The target is a DUF3263 domain-containing protein from Actinomycetes: MTSIMTTELLDFEEQWPRWSGRKDEAIRARFGVPPARYFQLLEHAIDTREALEARPILVRRLLRQRAVGGRRNAS

The starting binder is a nanobody (VHH): QVQLQESGGGLVQAGGSLRLSCAASGRIPSSGAMGWFRQAPGKEREFVATVIFEGDITVYADFVKGRFTLSRDNAKNMVYLQMNSLKPEDTAVYYCGAKRDTFRIGSPSYYDYWGQGTQVTVSS

Co-folded model of the target and the binder:
Amino acid sequence: MTSIMTTELLDFEEQWPRWSGRKDEAIRARFGVPPARYFQLLEHAIDTREALEARPILVRRLLRQRAVGGRRNAS
Amino acid sequence: QVQLQESGGGLVQAGGSLRLSCAASGRIPSSGAMGWFRQAPGKEREFVATVIFEGDITVYADFVKGRFTLSRDNAKNMVYLQMNSLKPEDTAVYYCGAKRDTFRIGSPSYYDYWGQGTQVTVSS
């Protein structure tokens, strides 16, 4: 029973741009969902025109990361 | 095959309320989602709100700002969109969509089933 606004996902990603165990804990605390679900919802958020208009720099960065994701390891 | 039937649209004055309903005939897997999109004339279909069945997670577009509430009656295979404090810019055809997974819930092209749409018109 969790209600999430799209902008909350974007705000959280700006506060926590790097992957870490601490971010995973913060995700569970803030949204009540597993980290895998959070990233799935973030993928949804960056698909919307609304998100691109509100946060163009963040959304374009995340879209770039999606586009090249298969080539990236821990670099 | 799943069919979706929307109802509850109509004409309402600004500040008013409407409750949209969507009935699904057939099974949508528990791994799936149902939700609402809207389309104003000359515009693309826009995400409004979707409930992910696993975990009962509801996600809203920012323009909703707490004015709309998505709820689900699992026993009746129904989702509802309670729309309060309606504004003229909410005028659109509202479509119920459903999908068998939760991949890209904000993208209309990733939905498996659609209803015919119900018109919502908000007069100033």
């Amino acid at each position: 029973m969790t209600s999430i606004m799209t902008t909350e996902l974007l705000d959280f990603e700006e506060q926590w741009p790097r992957w870490s165990g601490r971010k995973d804990e913060a995700i569970r605390a803030r949204f009540g969902v597993p980290p895998a679900r959070y990233f799935q919802l973030l993928e949804h958020a960056i698909d919307t025109r609304e998100a691109l208009e509100a946060r163009p720099i963040l959304v374009r960065r995340l879209l770039r990361q999606r586009a090249v994701g298969g080539r990236r390891n821990a670099s | 095959q799943v069919q979706l039937q929307e109802s509850g649209g109509g004409l309402v004055q600004a500040g008013g309320s409407l409750r949209l309903s969507c009935a699904a005939s057939g099974r949508i897997p528990s791994s799936g989602a149902m939700g609402w999109f809207r389309q104003a004339p000359g515009k693309e279909r826009e995400f409004v709100a979707t409930v992910i069945f696993e975990g009962d997670i509801t996600v809203y577009a920012d323009f909703v700002k707490g004015r709309f509430t998505l709820s689900r009656d699992n026993a009746k295979n129904m989702v509802y969109l309670q729309m309060n404090s309606l504004k003229p810019e909410d005028t659109a055809v509202y479509y119920c969509g459903a999908k068998r997974d939760t991949f890209r819930i904000g993208s209309p092209s990733y939905y498996d089933y659609w209803g015919q749409g119900t018109q919502v018109t908000v007069s100033s």

The site combines a short strand near the target's N-terminus, T2 to M5, with a helical surface bearing R37, Q40, H44, D47 and E50. The binder's CDR2 and adjoining framework pair with the strand through backbone hydrogen bonds, while CDR3 lies against the helical surface. Residues are numbered sequentially along each chain, not by an antibody scheme.

Every structure here, and every gain, loss or tie, is computed rather than measured. Each trial mutates the reference, meaning the leading design at that point.

The first trial is I105R, in CDR3, where the isoleucine rests against target H44. Versus the reference, I105R is predicted to bind far worse. The variant cannot be placed reliably on the target. A long, charged side chain may be hard to accommodate beside the histidine ring.

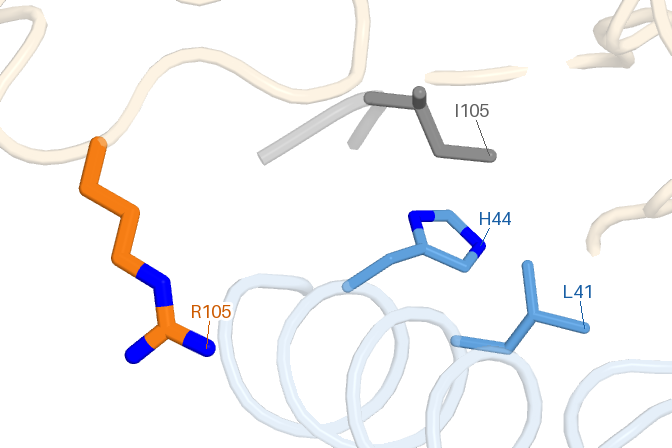
I105R, laid onto the earlier design's pose near target L41 and H44, with the old side chain gray, the new one orange and target residues blue. Dashes in these pictures mark polar contacts in a single prediction; some don't hold up in repeat predictions, and the text doesn't count them.

Trial 2 combines T58L and T102G. Binder T58, in CDR2, pairs its backbone with target T2 and I4, while T102, in CDR3, hydrogen-bonds to target R37 and Q40. The predicted effect is strongly unfavorable, and no dependable pose emerges. Leucine favors strands less than threonine does, and glycine makes loops more flexible, so either could be responsible.

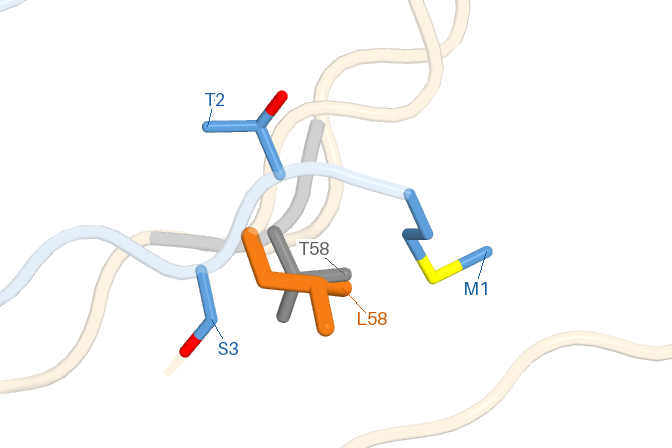
T58L with target M1, T2 and S3.

Trial 3 is G55V, at a CDR2 glycine with no lasting target contact. This variant is predicted to be a much weaker binder than the reference, and its placement is uncertain. Glycine can adopt backbone angles that valine cannot, so the mutation may distort the turn leading into the paired strand.

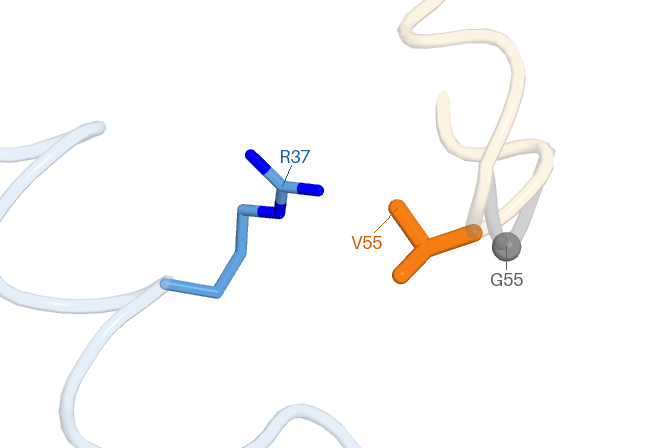
G55V, laid onto the earlier design's pose near target R37.

Trial 4 makes T102L and S107K in CDR3. The threonine hydrogen-bonds to target R37 and Q40, and the serine only grazes target D47. Against the target, the pair makes for a better binder in the prediction, and both mutations enter the reference. Binder L102 gives up the hydrogen bonds and just brushes those residues, K107 lies against target D47, and I57 loses touch with target T2. Positive charge near the aspartate plausibly helps, although no salt bridge appears and neither mutation is tested alone.

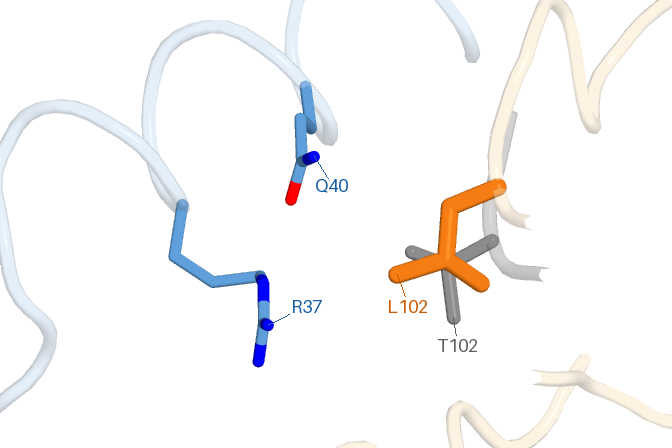
T102L with target R37 and Q40.

Trial 5 is T58V, replacing the threonine whose backbone pairs with target T2 and I4. With T58V present, the binder's predicted hold stays about the same, so the reference is unchanged. Valine keeps the backbone bonds and touches target M1, while binder Y60 and R104 gain contacts with target S3 and E43, respectively. Valine and threonine have similar branched shapes, which probably explains the easy exchange.

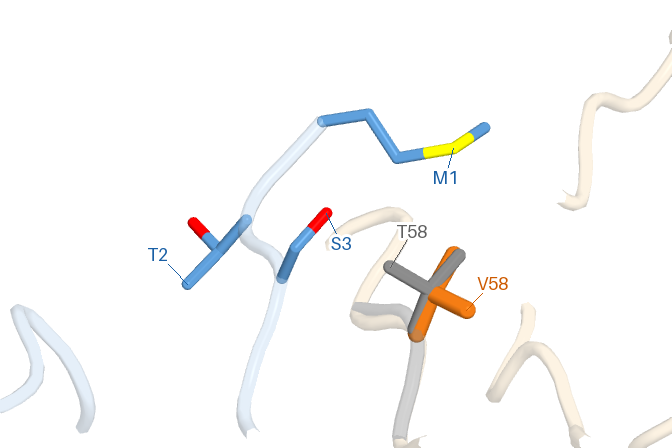
T58V with target M1, T2 and S3.

Trial 6 is I105A, shortening the side chain that leans on target H44. Predicted binding after this mutation is far worse than that of the reference. The model finds no convincing arrangement of the complex, which suggests that this version of the binder depends on the isoleucine for contact or loop shape.

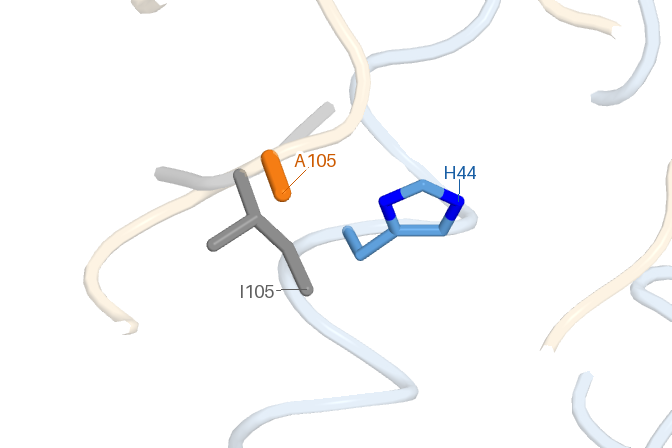
I105A with target H44.

Trial 7 pairs D56E with I105A. Binder D56, in CDR2, makes a backbone hydrogen bond with target T2, and I105 meets target H44. Versus the reference, the double mutant is predicted to bind far worse, again with an unresolved pose. I105A alone does as much to this reference, so little can be inferred about D56E.

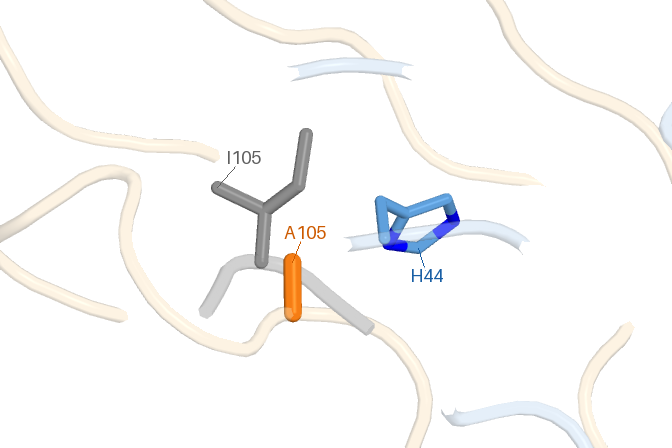
I105A, from the double mutant, with target H44.

Trial 8 takes D56E alone, lengthening the residue whose backbone bonds to target T2. The computed effect is unfavorable. Glutamate keeps that bond and adds contact with target M1, so the contacts do not explain the loss. The shorter aspartate may suit the CDR2 turn better.

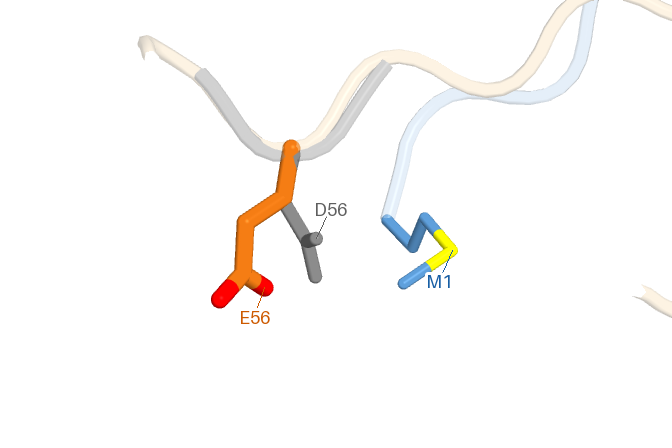
D56E with target M1.

Trial 9 is I57F, at a CDR2 isoleucine nestled against target R37 and L41. The I57F variant is predicted to be a far weaker binder than the reference, with no trustworthy pose. A rigid aromatic ring is probably too bulky for this space between strand and helix.

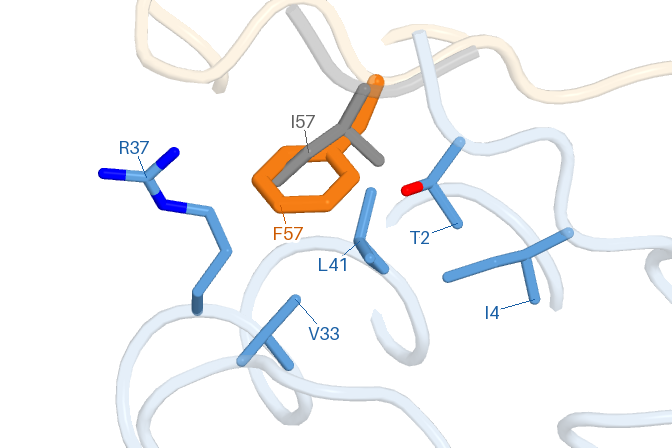
I57F with target T2, I4, V33, R37 and L41.

Trial 10 combines R104Y and G106D in CDR3. Binder R104 forms a salt bridge with target D47 and also lies against the like-charged target R66, while the backbone of G106 hydrogen-bonds to target H44. The pair makes for a much worse binder by prediction, and the complex is poorly defined. Removing a positive charge and adding a negative one near target D47 is a likely cause, as is crowding where the glycine was.

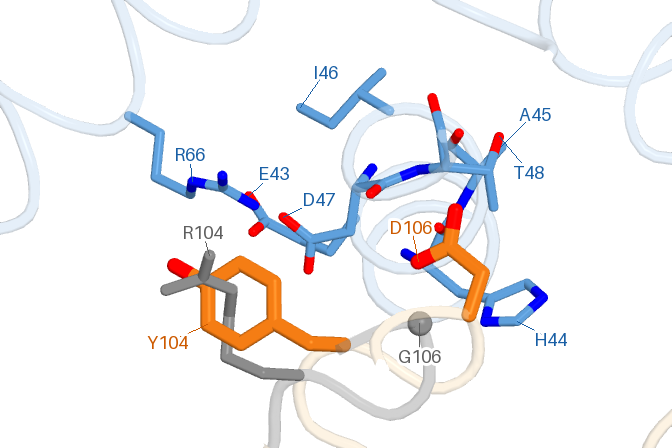
R104Y and G106D, laid onto the earlier design's pose near target E43 to T48 and R66.

Trial 11 joins T58V to D101N. Binder T58 pairs with target T2 and I4, while D101, in CDR3, has no persistent target contact. With both present, the hold is expected to tighten, and this design becomes the reference. As before, V58 keeps the backbone bonds and reaches target M1, and binder Y60 meets target S3. Since T58V alone was neutral, the gain seems to come from D101N or the combination. Binder N101 makes no steady contact either, so it may act through loop shape or overall charge.

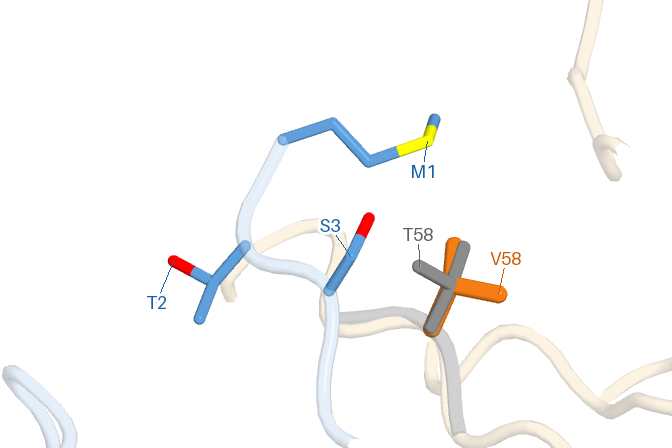
T58V with target M1, T2 and S3.

Trial 12 repeats I105R on the updated reference, where isoleucine still contacts target H44. Predicted binding is far worse than that of the reference, and the pose is unreliable. The repeat strengthens the inference that arginine is too long or too charged for this spot.

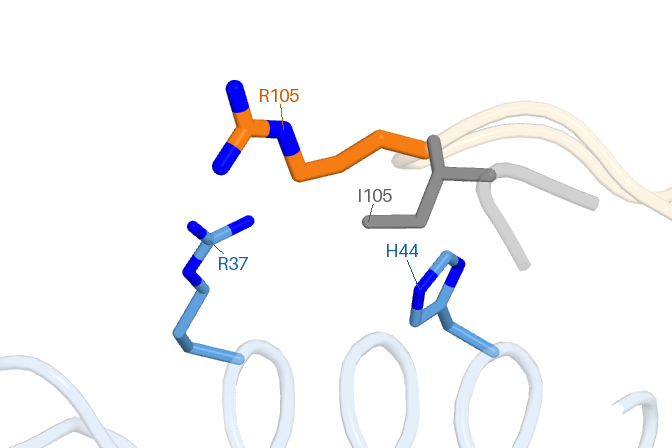
I105R with target R37 and H44.

Trial 13 is Y111W, at a CDR3 tyrosine that does not steadily touch the target. Versus the reference, Y111W is predicted to bind better, and it is carried forward. The tryptophan also stays off the target, although binder I57 picks up a contact with target L41. The larger ring may brace CDR3, but the contacts offer no direct explanation.

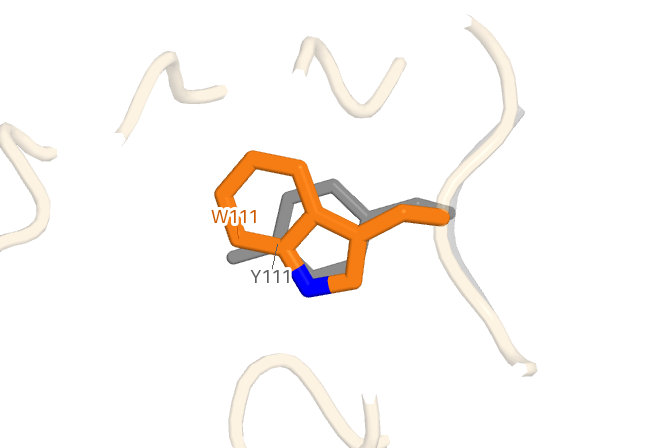
Y111W, with no target residue close enough to be drawn.

Trial 14 makes D56S and G106Y. Binder D56 touches target M1 and bonds to the backbone of target T2, while G106 offers a backbone hydrogen bond to target H44. The modelled effect is strongly unfavorable, with no settled pose. Tyrosine may crowd the helix, or serine may support the CDR2 turn less well; the trial cannot separate the two.

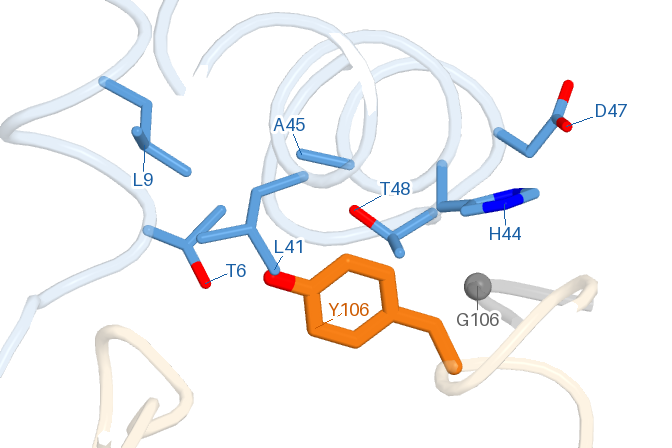
G106Y with target T6, L9, L41, H44, A45, D47 and T48.

Trial 15 combines I57K and L102M. Binder I57 sits among target V33, R37 and L41, and L102 skims target R37 and Q40. This variant is predicted to be a far weaker binder than the reference and cannot be positioned with confidence. Lysine is the likelier cause, since it brings positive charge to a largely hydrophobic patch beside an arginine, but methionine is not tested alone.

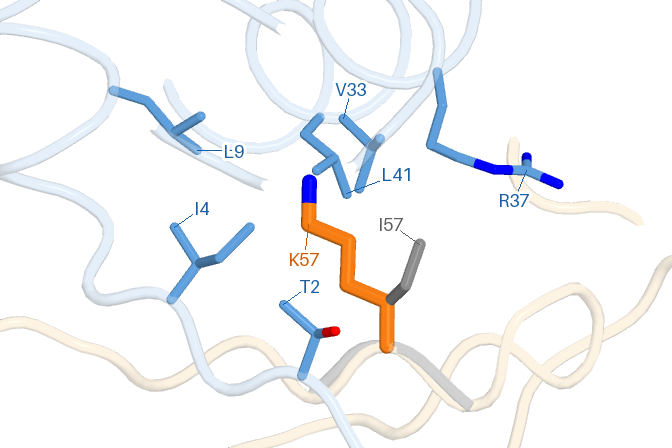
I57K, laid onto the earlier design's pose near target T2, I4, L9, V33, R37 and L41.

Trial 16 is I57N, at the same isoleucine touching target V33, R37 and L41. Against the target, it makes for a far worse predicted binder. Asparagine contacts and hydrogen-bonds to target R37 but loses V33 and L41, the latter now touched by binder V59. The new bond apparently cannot replace a close hydrophobic fit.

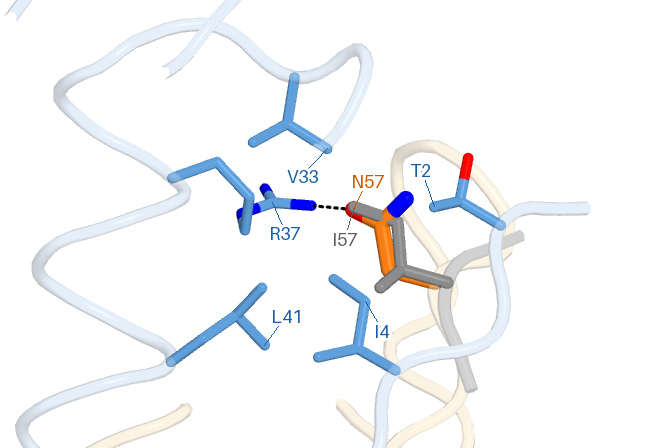
I57N with target T2, I4, V33, R37 and L41.

Trial 17 applies I105A to the current reference, whose isoleucine rests on target H44. With alanine present, the hold is predicted to tighten, and the variant becomes the reference. Binder A105 still touches target H44, and binder T50 now contacts and hydrogen-bonds to it, while V59 loses its contact there. The smaller side chain may let the histidine settle against the threonine. The same mutation fared very badly before T58V, D101N and Y111W were added, so its effect evidently depends on the surrounding sequence.

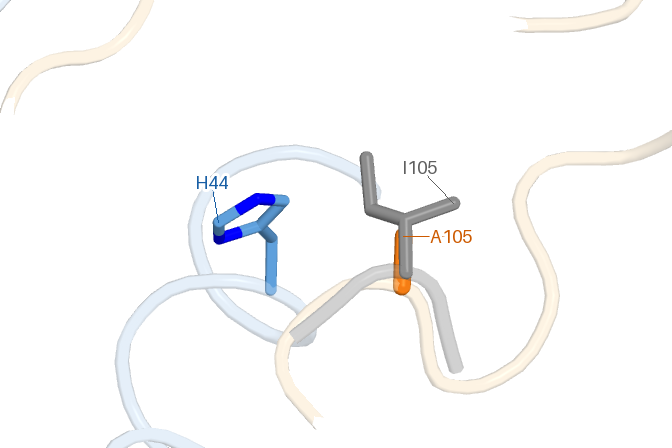
I105A with target H44.

Trial 18 makes L102K and G106M. Binder L102 lightly touches target R37 and Q40, and G106 is in faint contact with target H44, D47 and T48. Predicted binding afterward is far worse than that of the reference. Binder K102 meets target Q40 but brings like charge near target R37, while M106 presses against target T6, H44, A45 and T48. Binder K102 and R104 gain backbone hydrogen bonds with target H44, but F47 and T50 lose their contacts with it. Repulsion and crowding probably outweigh the additions.

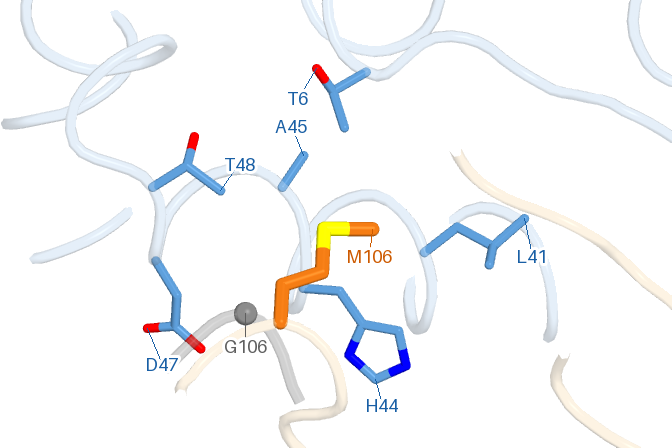
G106M with target T6, L41, H44, A45, D47 and T48.

The best design is that of trial 17, predicted to bind far better than the start, with a confidently modelled interface. It carries T58V, D101N, T102L, I105A, S107K and Y111W: QVQLQESGGGLVQAGGSLRLSCAASGRIPSSGAMGWFRQAPGKEREFVATVIFEGDIVVYADFVKGRFTLSRDNAKNMVYLQMNSLKPEDTAVYYCGAKRNLFRAGKPSYWDYWGQGTQVTVSS

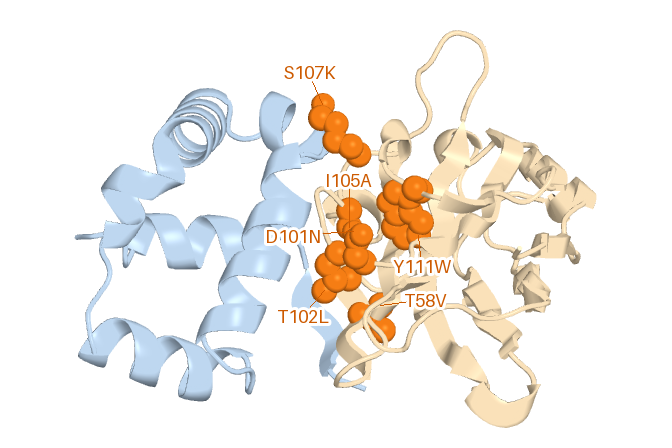
The final complex, with the target pale blue, the binder pale orange and side chains that differ from the start as orange spheres.

The predictions favor a binder that pairs the backbone of positions 56, 58 and 60 with target T2, I4 and T6, using aspartate at 56 and valine or threonine at 58. Binder position 57 wants a medium-sized hydrophobic side chain, here isoleucine, against target V33, R37 and L41. Target H44 is best served by binder F47, T50 and A105, although alanine is favored over isoleucine only in the later background, with V58, N101 and W111. Binder R104 and K107 supply positive charge at target D47, while binder E54 and E44, both untested, form salt bridges with target R37 and R49.

The predictions argue against aromatic or polar replacements at binder position 57, arginine at 105 and valine in place of G55. With less certainty, because these mutations come only in pairs, they also favor keeping glycine at 106 and keeping extra positive charge away from target R37.